Mutating a nanobody against a Streptomyces DUF1036 protein

The target is a DUF1036 domain-containing protein from Streptomyces: MLQYLNSCPFMVSVAIMRHTPNCPDGGDWTKEGWWNIPPGGSAIAYDGDLGAVYPWWCDYVMGGGVVWPGSGIYRYLTLRRFRWCEWTSSSDAFQANMYLFNVDGAADQTWNIVP

The starting nanobody, numbered sequentially rather than by an antibody scheme, is: QVQLQESGGGLVQAGGSLRLSCAASERLDNNYIVGWFRQGPGKEREFAAAIVFVIDHAYYADSVKGRFTISRDNDKNTVYLQMNSLKPDDTAVYYCAAVELLFLDLPTEEDDYDYWGQGTQVTVSS

A model of the two together, with the target as the first chain:
Amino acid sequence: MLQYLNSCPFMVSVAIMRHTPNCPDGGDWTKEGWWNIPPGGSAIAYDGDLGAVYPWWCDYVMGGGVVWPGSGIYRYLTLRRFRWCEWTSSSDAFQANMYLFNVDGAADQTWNIVP
Amino acid sequence: QVQLQESGGGLVQAGGSLRLSCAASERLDNNYIVGWFRQGPGKEREFAAAIVFVIDHAYYADSVKGRFTISRDNDKNTVYLQMNSLKPDDTAVYYCAAVELLFLDLPTEEDDYDYWGQGTQVTVSS
Repeated sequence: MLQYLNSCPFMVSVAIMRHTPNCPDGGDWTKEGWWNIPPGGSAIAYDGDLGAVYPWWCDYVMGGGVVWPGSGIYRYLTLRRFRWCEWTSSSDAFQANMYLFNVDGAADQTWNIVP
Repeated sequence: QVQLQESGGGLVQAGGSLRLSCAASERLDNNYIVGWFRQGPGKEREFAAAIVFVIDHAYYADSVKGRFTISRDNDKNTVYLQMNSLKPDDTAVYYCAAVELLFLDLPTEEDDYDYWGQGTQVTVSS
């Protein structure tokens, strides 16, 4: 599973982008938001064996008036709830700099979100 | 206790421009959304524009897109509404409003906003 822990004193919100070949609206990735995680809380963003899926992922984390750094993977997201193919956008979308990571064959990955 | 004060209203001819200011009594951190609503004669208060501070993202009602621009001054607790190509239908009391971004959405309803100014009158003559 892909899990996020919120060690911040404020709520954080997480979006992910997962490899999904032949996404119906185009591209090979699905982006989805939002997991809203209260202070000291956690969320499971993907409930499956990470070793059974493509190991590269992206995320986007914001909360408490900050945005966590990205790695130059730019996608349009919305502040509404969404589940979109990677290039899908809307009239209320903003460009997000997403963070690229690899789960390196692990079955589980936990990210600890700190201030 | 955030207090908001609008200024810059007045009388202007159709096709003209005005810039409204919204000053906050204290610095609003990046976890705020600040917006503008308006209420025309005999009408309900309606959303016009807002800016999400943390991502510097502005969004607008369809009736003002392309004519109005919302911005903020990072060094001052002030949000601006630049109104261009004004029409008589833009005549209204303009209200500044603010809310903390506690969960992700795009607030466009007056009940979404917690803090309100007293309003400034804009009158566009034909």

All structures here are predicted, and each mutation's effect is computed from them rather than measured.

What happens when the binder's CDR3 takes L102->Y and D105->R together? Predicted binding is weaker, and the starting design stays. The pair adds an aromatic ring and reverses a charge, but neither design is placed reliably on the target, so contacts cannot explain the loss.

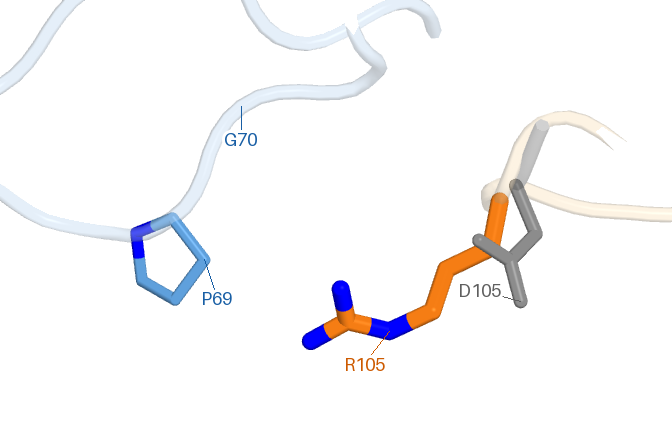
D105->R near target P69 and G70, superimposed, with the old side chain gray, the new one orange and the target blue. Only one of the repeated predictions is pictured each time, with dashes for its possible hydrogen bonds; the discussion ignores those that don't recur across predictions.

How does H57->M in CDR2 fare? It brings a predicted loss and is dropped. A polar ring gives way to a flexible, nonpolar chain, and the binder's position remains uncertain.

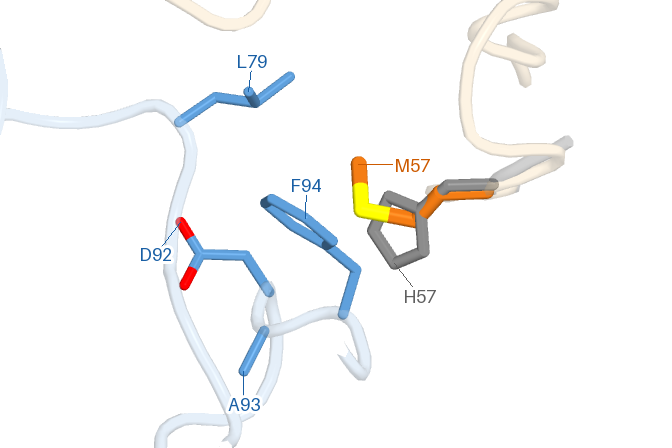
H57->M with target L79, D92, A93 and F94.

What does L104->R in CDR3 do? The modelled interface deteriorates. The mutant trades a hydrophobic side chain for a long, charged one and still has no dependable contacts to interpret.

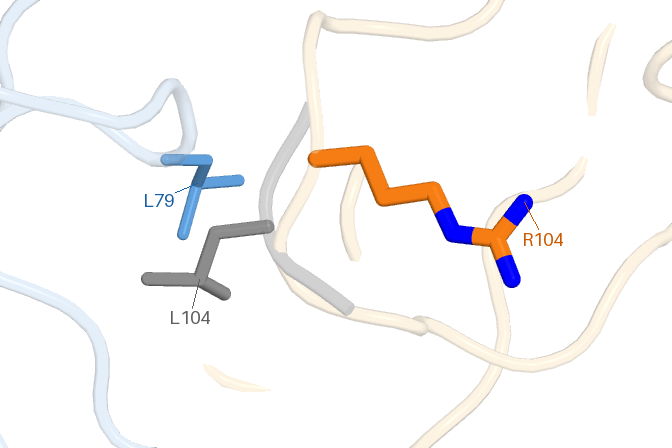
L104->R with target L79.

And N30->T in CDR1? This too is a predicted loss, so N30 stays. Threonine is polar like asparagine but branches nearer the backbone; without a settled pose, the cause is unclear.

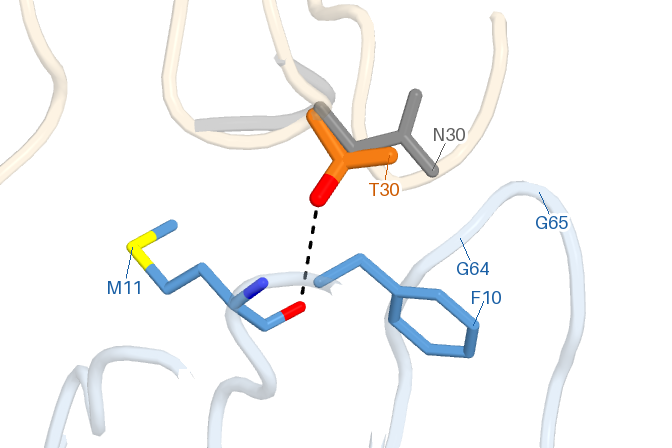
N30->T with target F10, M11, G64 and G65.

What comes of L104->F? Predicted binding is about the same, and the starting design remains the best design so far. A larger, aromatic hydrophobe leaves the binder's placement unresolved.

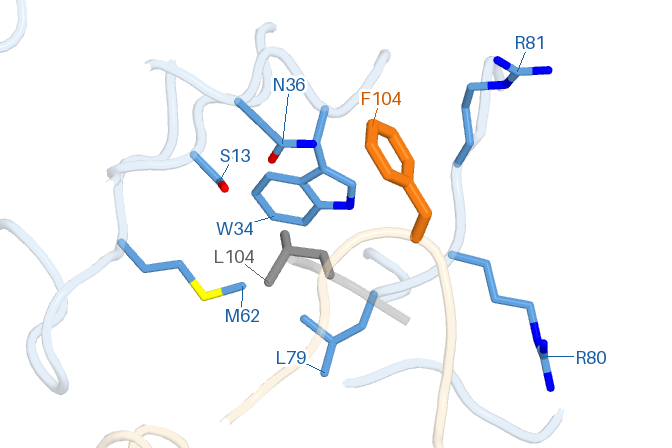
L104->F with target S13, W34, N36, M62 and L79.

What about L104->V? The modelled interface improves, and this mutant becomes the best design so far. The binder now takes a well-defined position, with V104 resting against target S13, W34, M62 and L79 and its backbone hydrogen bonding to target S13 and N36. This patch is largely hydrophobic, and compact valine may fit it more readily than leucine or phenylalanine.

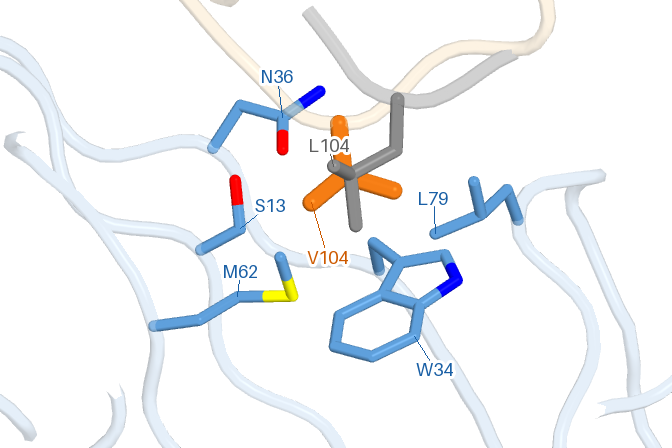
L104->V with target S13, W34, N36, M62 and L79.

With V104 in place, what does F53->L in CDR2 do? Predicted binding is much weaker, so F53 is kept. F53 has no consistent contact with the target, yet the mutant loses its defined pose. The ring may support the binder's own loops, though the interface contacts cannot show this.

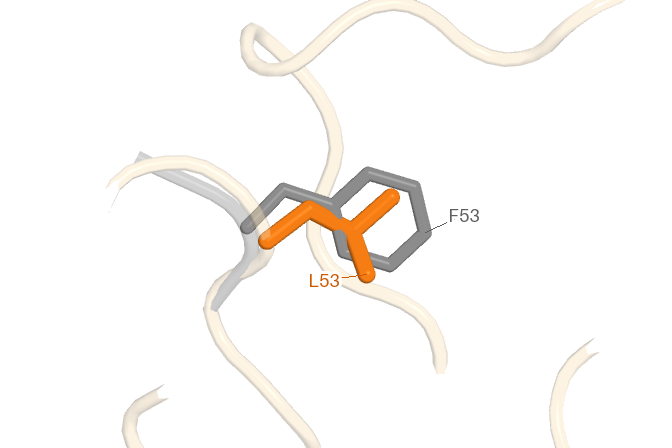
F53->L, with no target residue close enough to draw.

How does V104->M compare? The modelled interface holds about level, and valine stays. Methionine still meets target S13, W34 and M62, but gives up the packing against target L79 and the hydrogen bonds to S13 and N36. Meanwhile, binder D105 gains a backbone-to-backbone hydrogen bond with target L79, which may offset those losses.

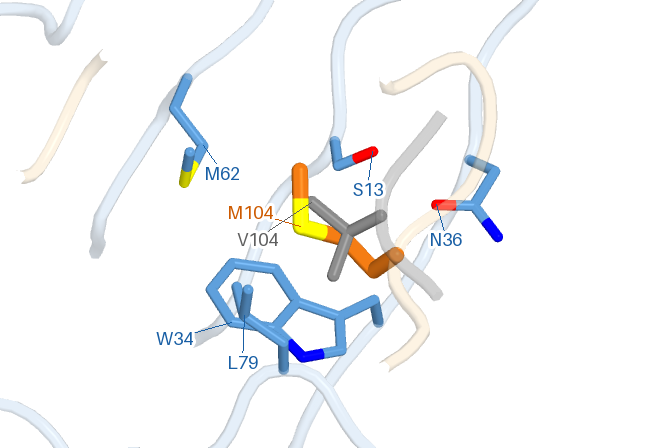
V104->M with target S13, W34, N36, M62 and L79.

What follows from pairing N31->T in CDR1 with V104->P? The predicted gain is large, and both mutations pass into the best design so far. Binder N31 lies against target G64 and G65 and hydrogen bonds to the G65 backbone, whereas T31 here touches only G64. P104 covers the same four target residues as valine, without the hydrogen bonds to target S13 and N36, and binder D105 gains the backbone bond to target L79.

Proline has no backbone NH to donate, but its ring restricts the chain and may hold CDR3 in a shape that suits the patch. The D105 bond is unlikely to be the whole explanation, since it also forms with M104. This mutant alone cannot divide the credit between its two mutations.

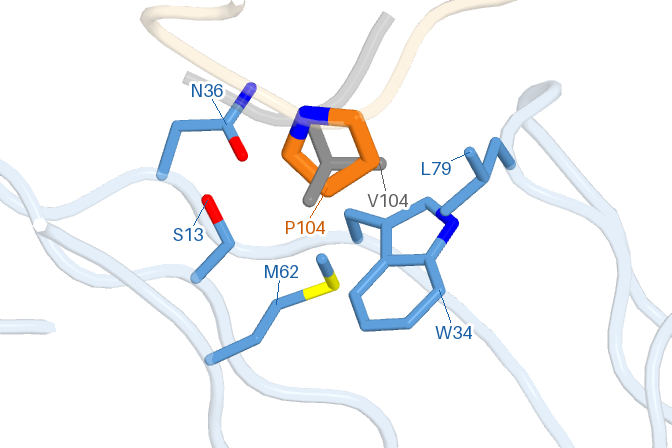
V104->P with target S13, W34, N36, M62 and L79.

What is the effect of E109->D in CDR3? Predicted binding is stronger, making this the best design so far. The side chain shortens by one carbon and keeps its charge, and neither version steadily touches the target. Elsewhere, binder H57 moves its hydrogen bond from the backbone of target D92 to that of A93, binder Y59 settles against target L79 and D92, and binder L106 leaves target L79. The effect therefore seems indirect, perhaps a small change in how the loops sit.

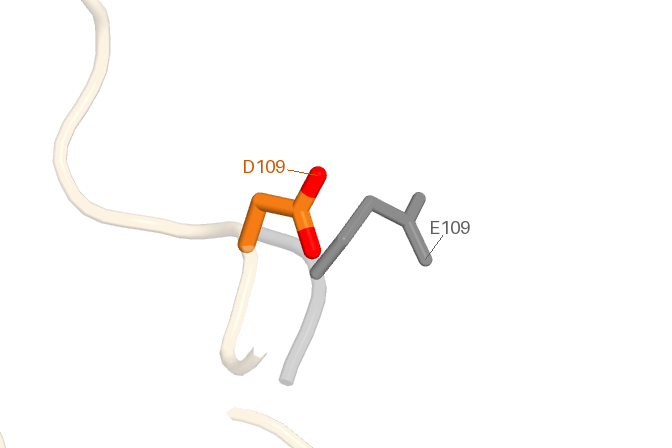
E109->D, with no target residue close enough to draw.

What if P104->V now restores valine? The modelled interface deteriorates sharply, and proline stays. Both residues contact target S13, W34, M62 and L79, so the difference plausibly lies in proline's hold on the backbone. Because T31 and D109 are unchanged, this mutant shows that P104 matters in its own right.

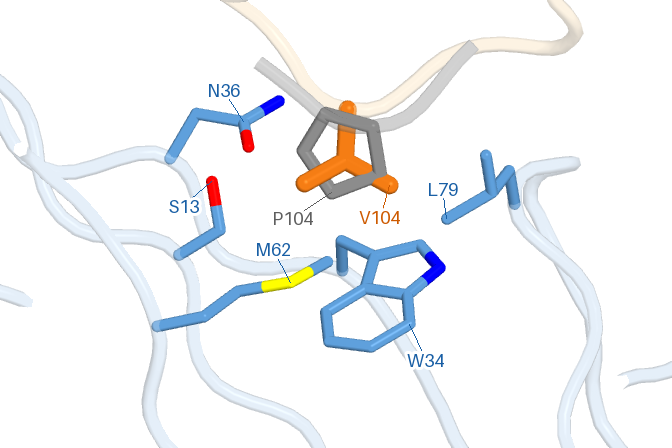
P104->V with target S13, W34, N36, M62 and L79.

How does the binder respond to T31->S? Predicted binding is essentially unchanged, and T31 is retained. In the best design so far, T31 lies against both target G64 and G65, while serine, with one methyl group fewer, only grazes them. That packing appears to contribute little.

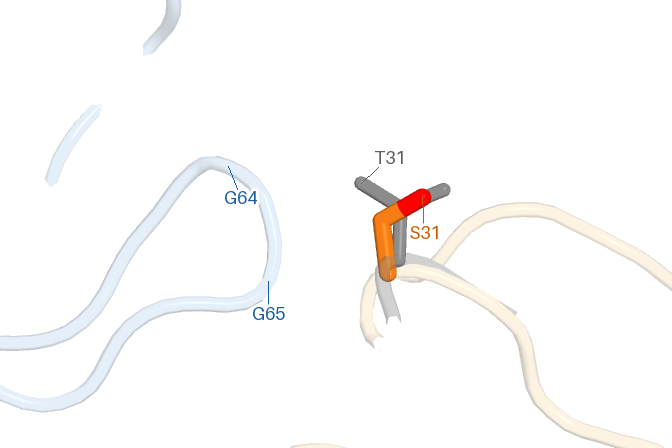
T31->S with target G64 and G65.

What do P104->R and L106->I do together? They cause a large predicted loss, and neither is kept. Beforehand, P104 sits on the hydrophobic patch and L106 leans on target R80 and D92; afterwards, the binder cannot be placed reliably. A charged arginine probably suits the patch poorly, in line with L104->R, but the altered branching at 106 may also contribute.

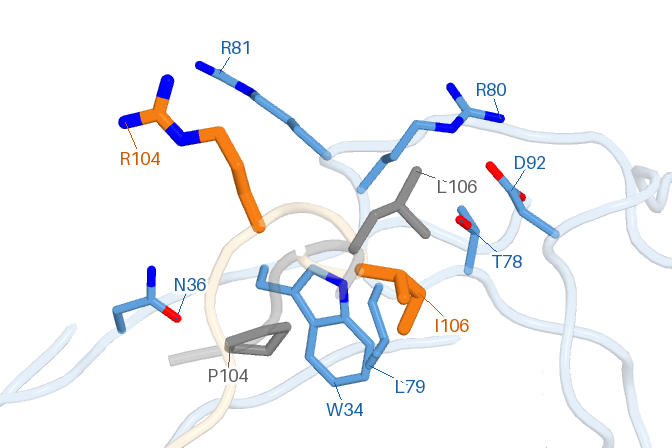
P104->R and L106->I with target W34, N36, L79, R80 and D92.

Where does H57->Y lead? Predicted binding is far weaker, so histidine stays. H57 hydrogen bonds to the backbone of target A93 and rests against F94, whereas tyrosine contacts target D92 and bonds to its backbone. Binder L106 regains target L79, but binder Y59 loses target L79 and D92, and P104 loses target M62. The longer side chain seems to disturb packing well beyond its own site.

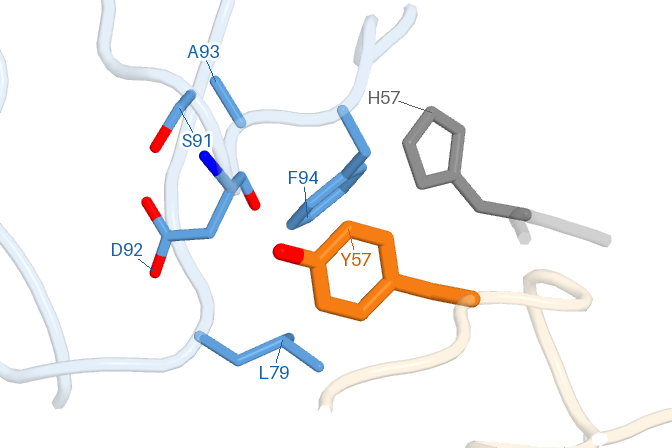
H57->Y with target L79, S91, D92, A93 and F94.

What about Y59->R, also in CDR2? The modelled interface deteriorates greatly, and the mutation is discarded. Y59 lies against target L79 and D92, while the mutant has no trustworthy pose. Arginine could in principle pair with that aspartate, but the site appears to prefer a broad, uncharged ring beside the leucine.

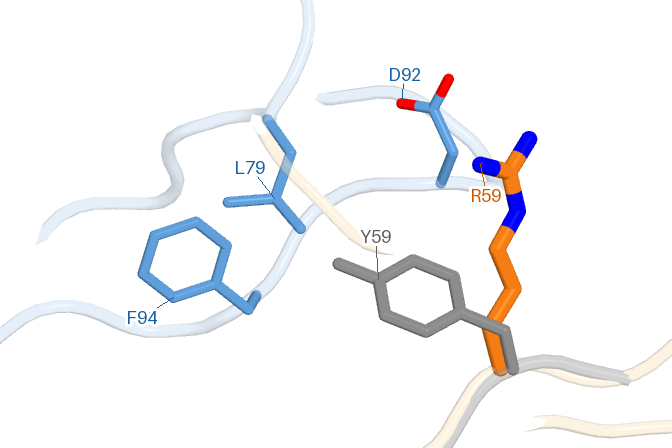
Y59->R with target L79, D92 and F94.

How do L102->I and P104->S fare as a pair? The predicted loss is large, and both are rejected. Binder L102 only brushes target M11, and I102 makes no lasting contact. Serine gives up proline's packing and just skims target N36 and L79, while binder F103 loses target M11. A small, polar, less constrained residue at 104 is the likelier cause, although the two mutations are not tested separately.

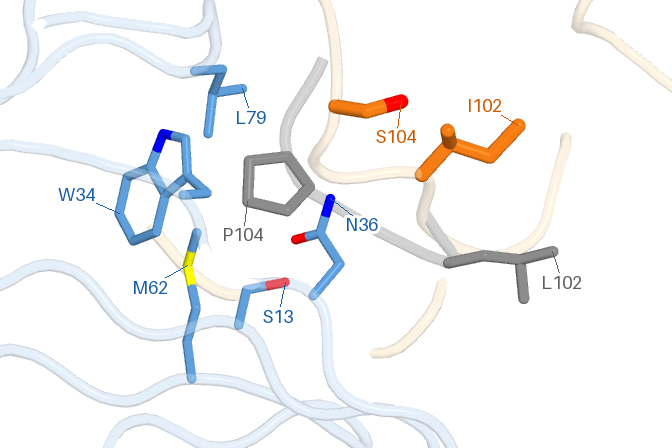
P104->S and L102->I with target S13, W34, N36, M62 and L79.

The best design overall carries N31->T, L104->P and E109->D, with a confidently modelled interface and much stronger predicted binding than the start: QVQLQESGGGLVQAGGSLRLSCAASERLDNTYIVGWFRQGPGKEREFAAAIVFVIDHAYYADSVKGRFTISRDNDKNTVYLQMNSLKPDDTAVYYCAAVELLFPDLPTDEDDYDYWGQGTQVTVSS

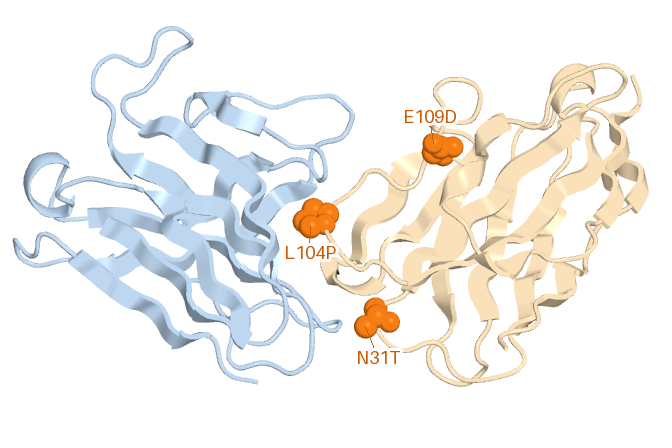
The final complex, with the target pale blue, the binder pale orange and the side chains that differ from the start as orange spheres.

Against this target, the predictions favor a compact, nonpolar residue at binder position 104, above all proline, on the patch formed by target S13, W34, M62 and L79. Around it, binder F103 meets target M11 and N36, the D105 backbone bonds to target L79, and L106 rests on target R80 and D92. In CDR2 they favor histidine at 57, against target A93 and F94, and tyrosine at 59, against target L79 and D92. Binder V52, V54 and I55 add nonpolar contacts whose importance is untested. Binder N30 and T31 cover the target's G64 and G65, with serine doing about as well at 31.

The predictions also favor F53 and D109 in the binder, though neither steadily touches the target. They disfavor arginine at 59 or 104, tyrosine or methionine at 57, leucine at 53, and probably serine at 104.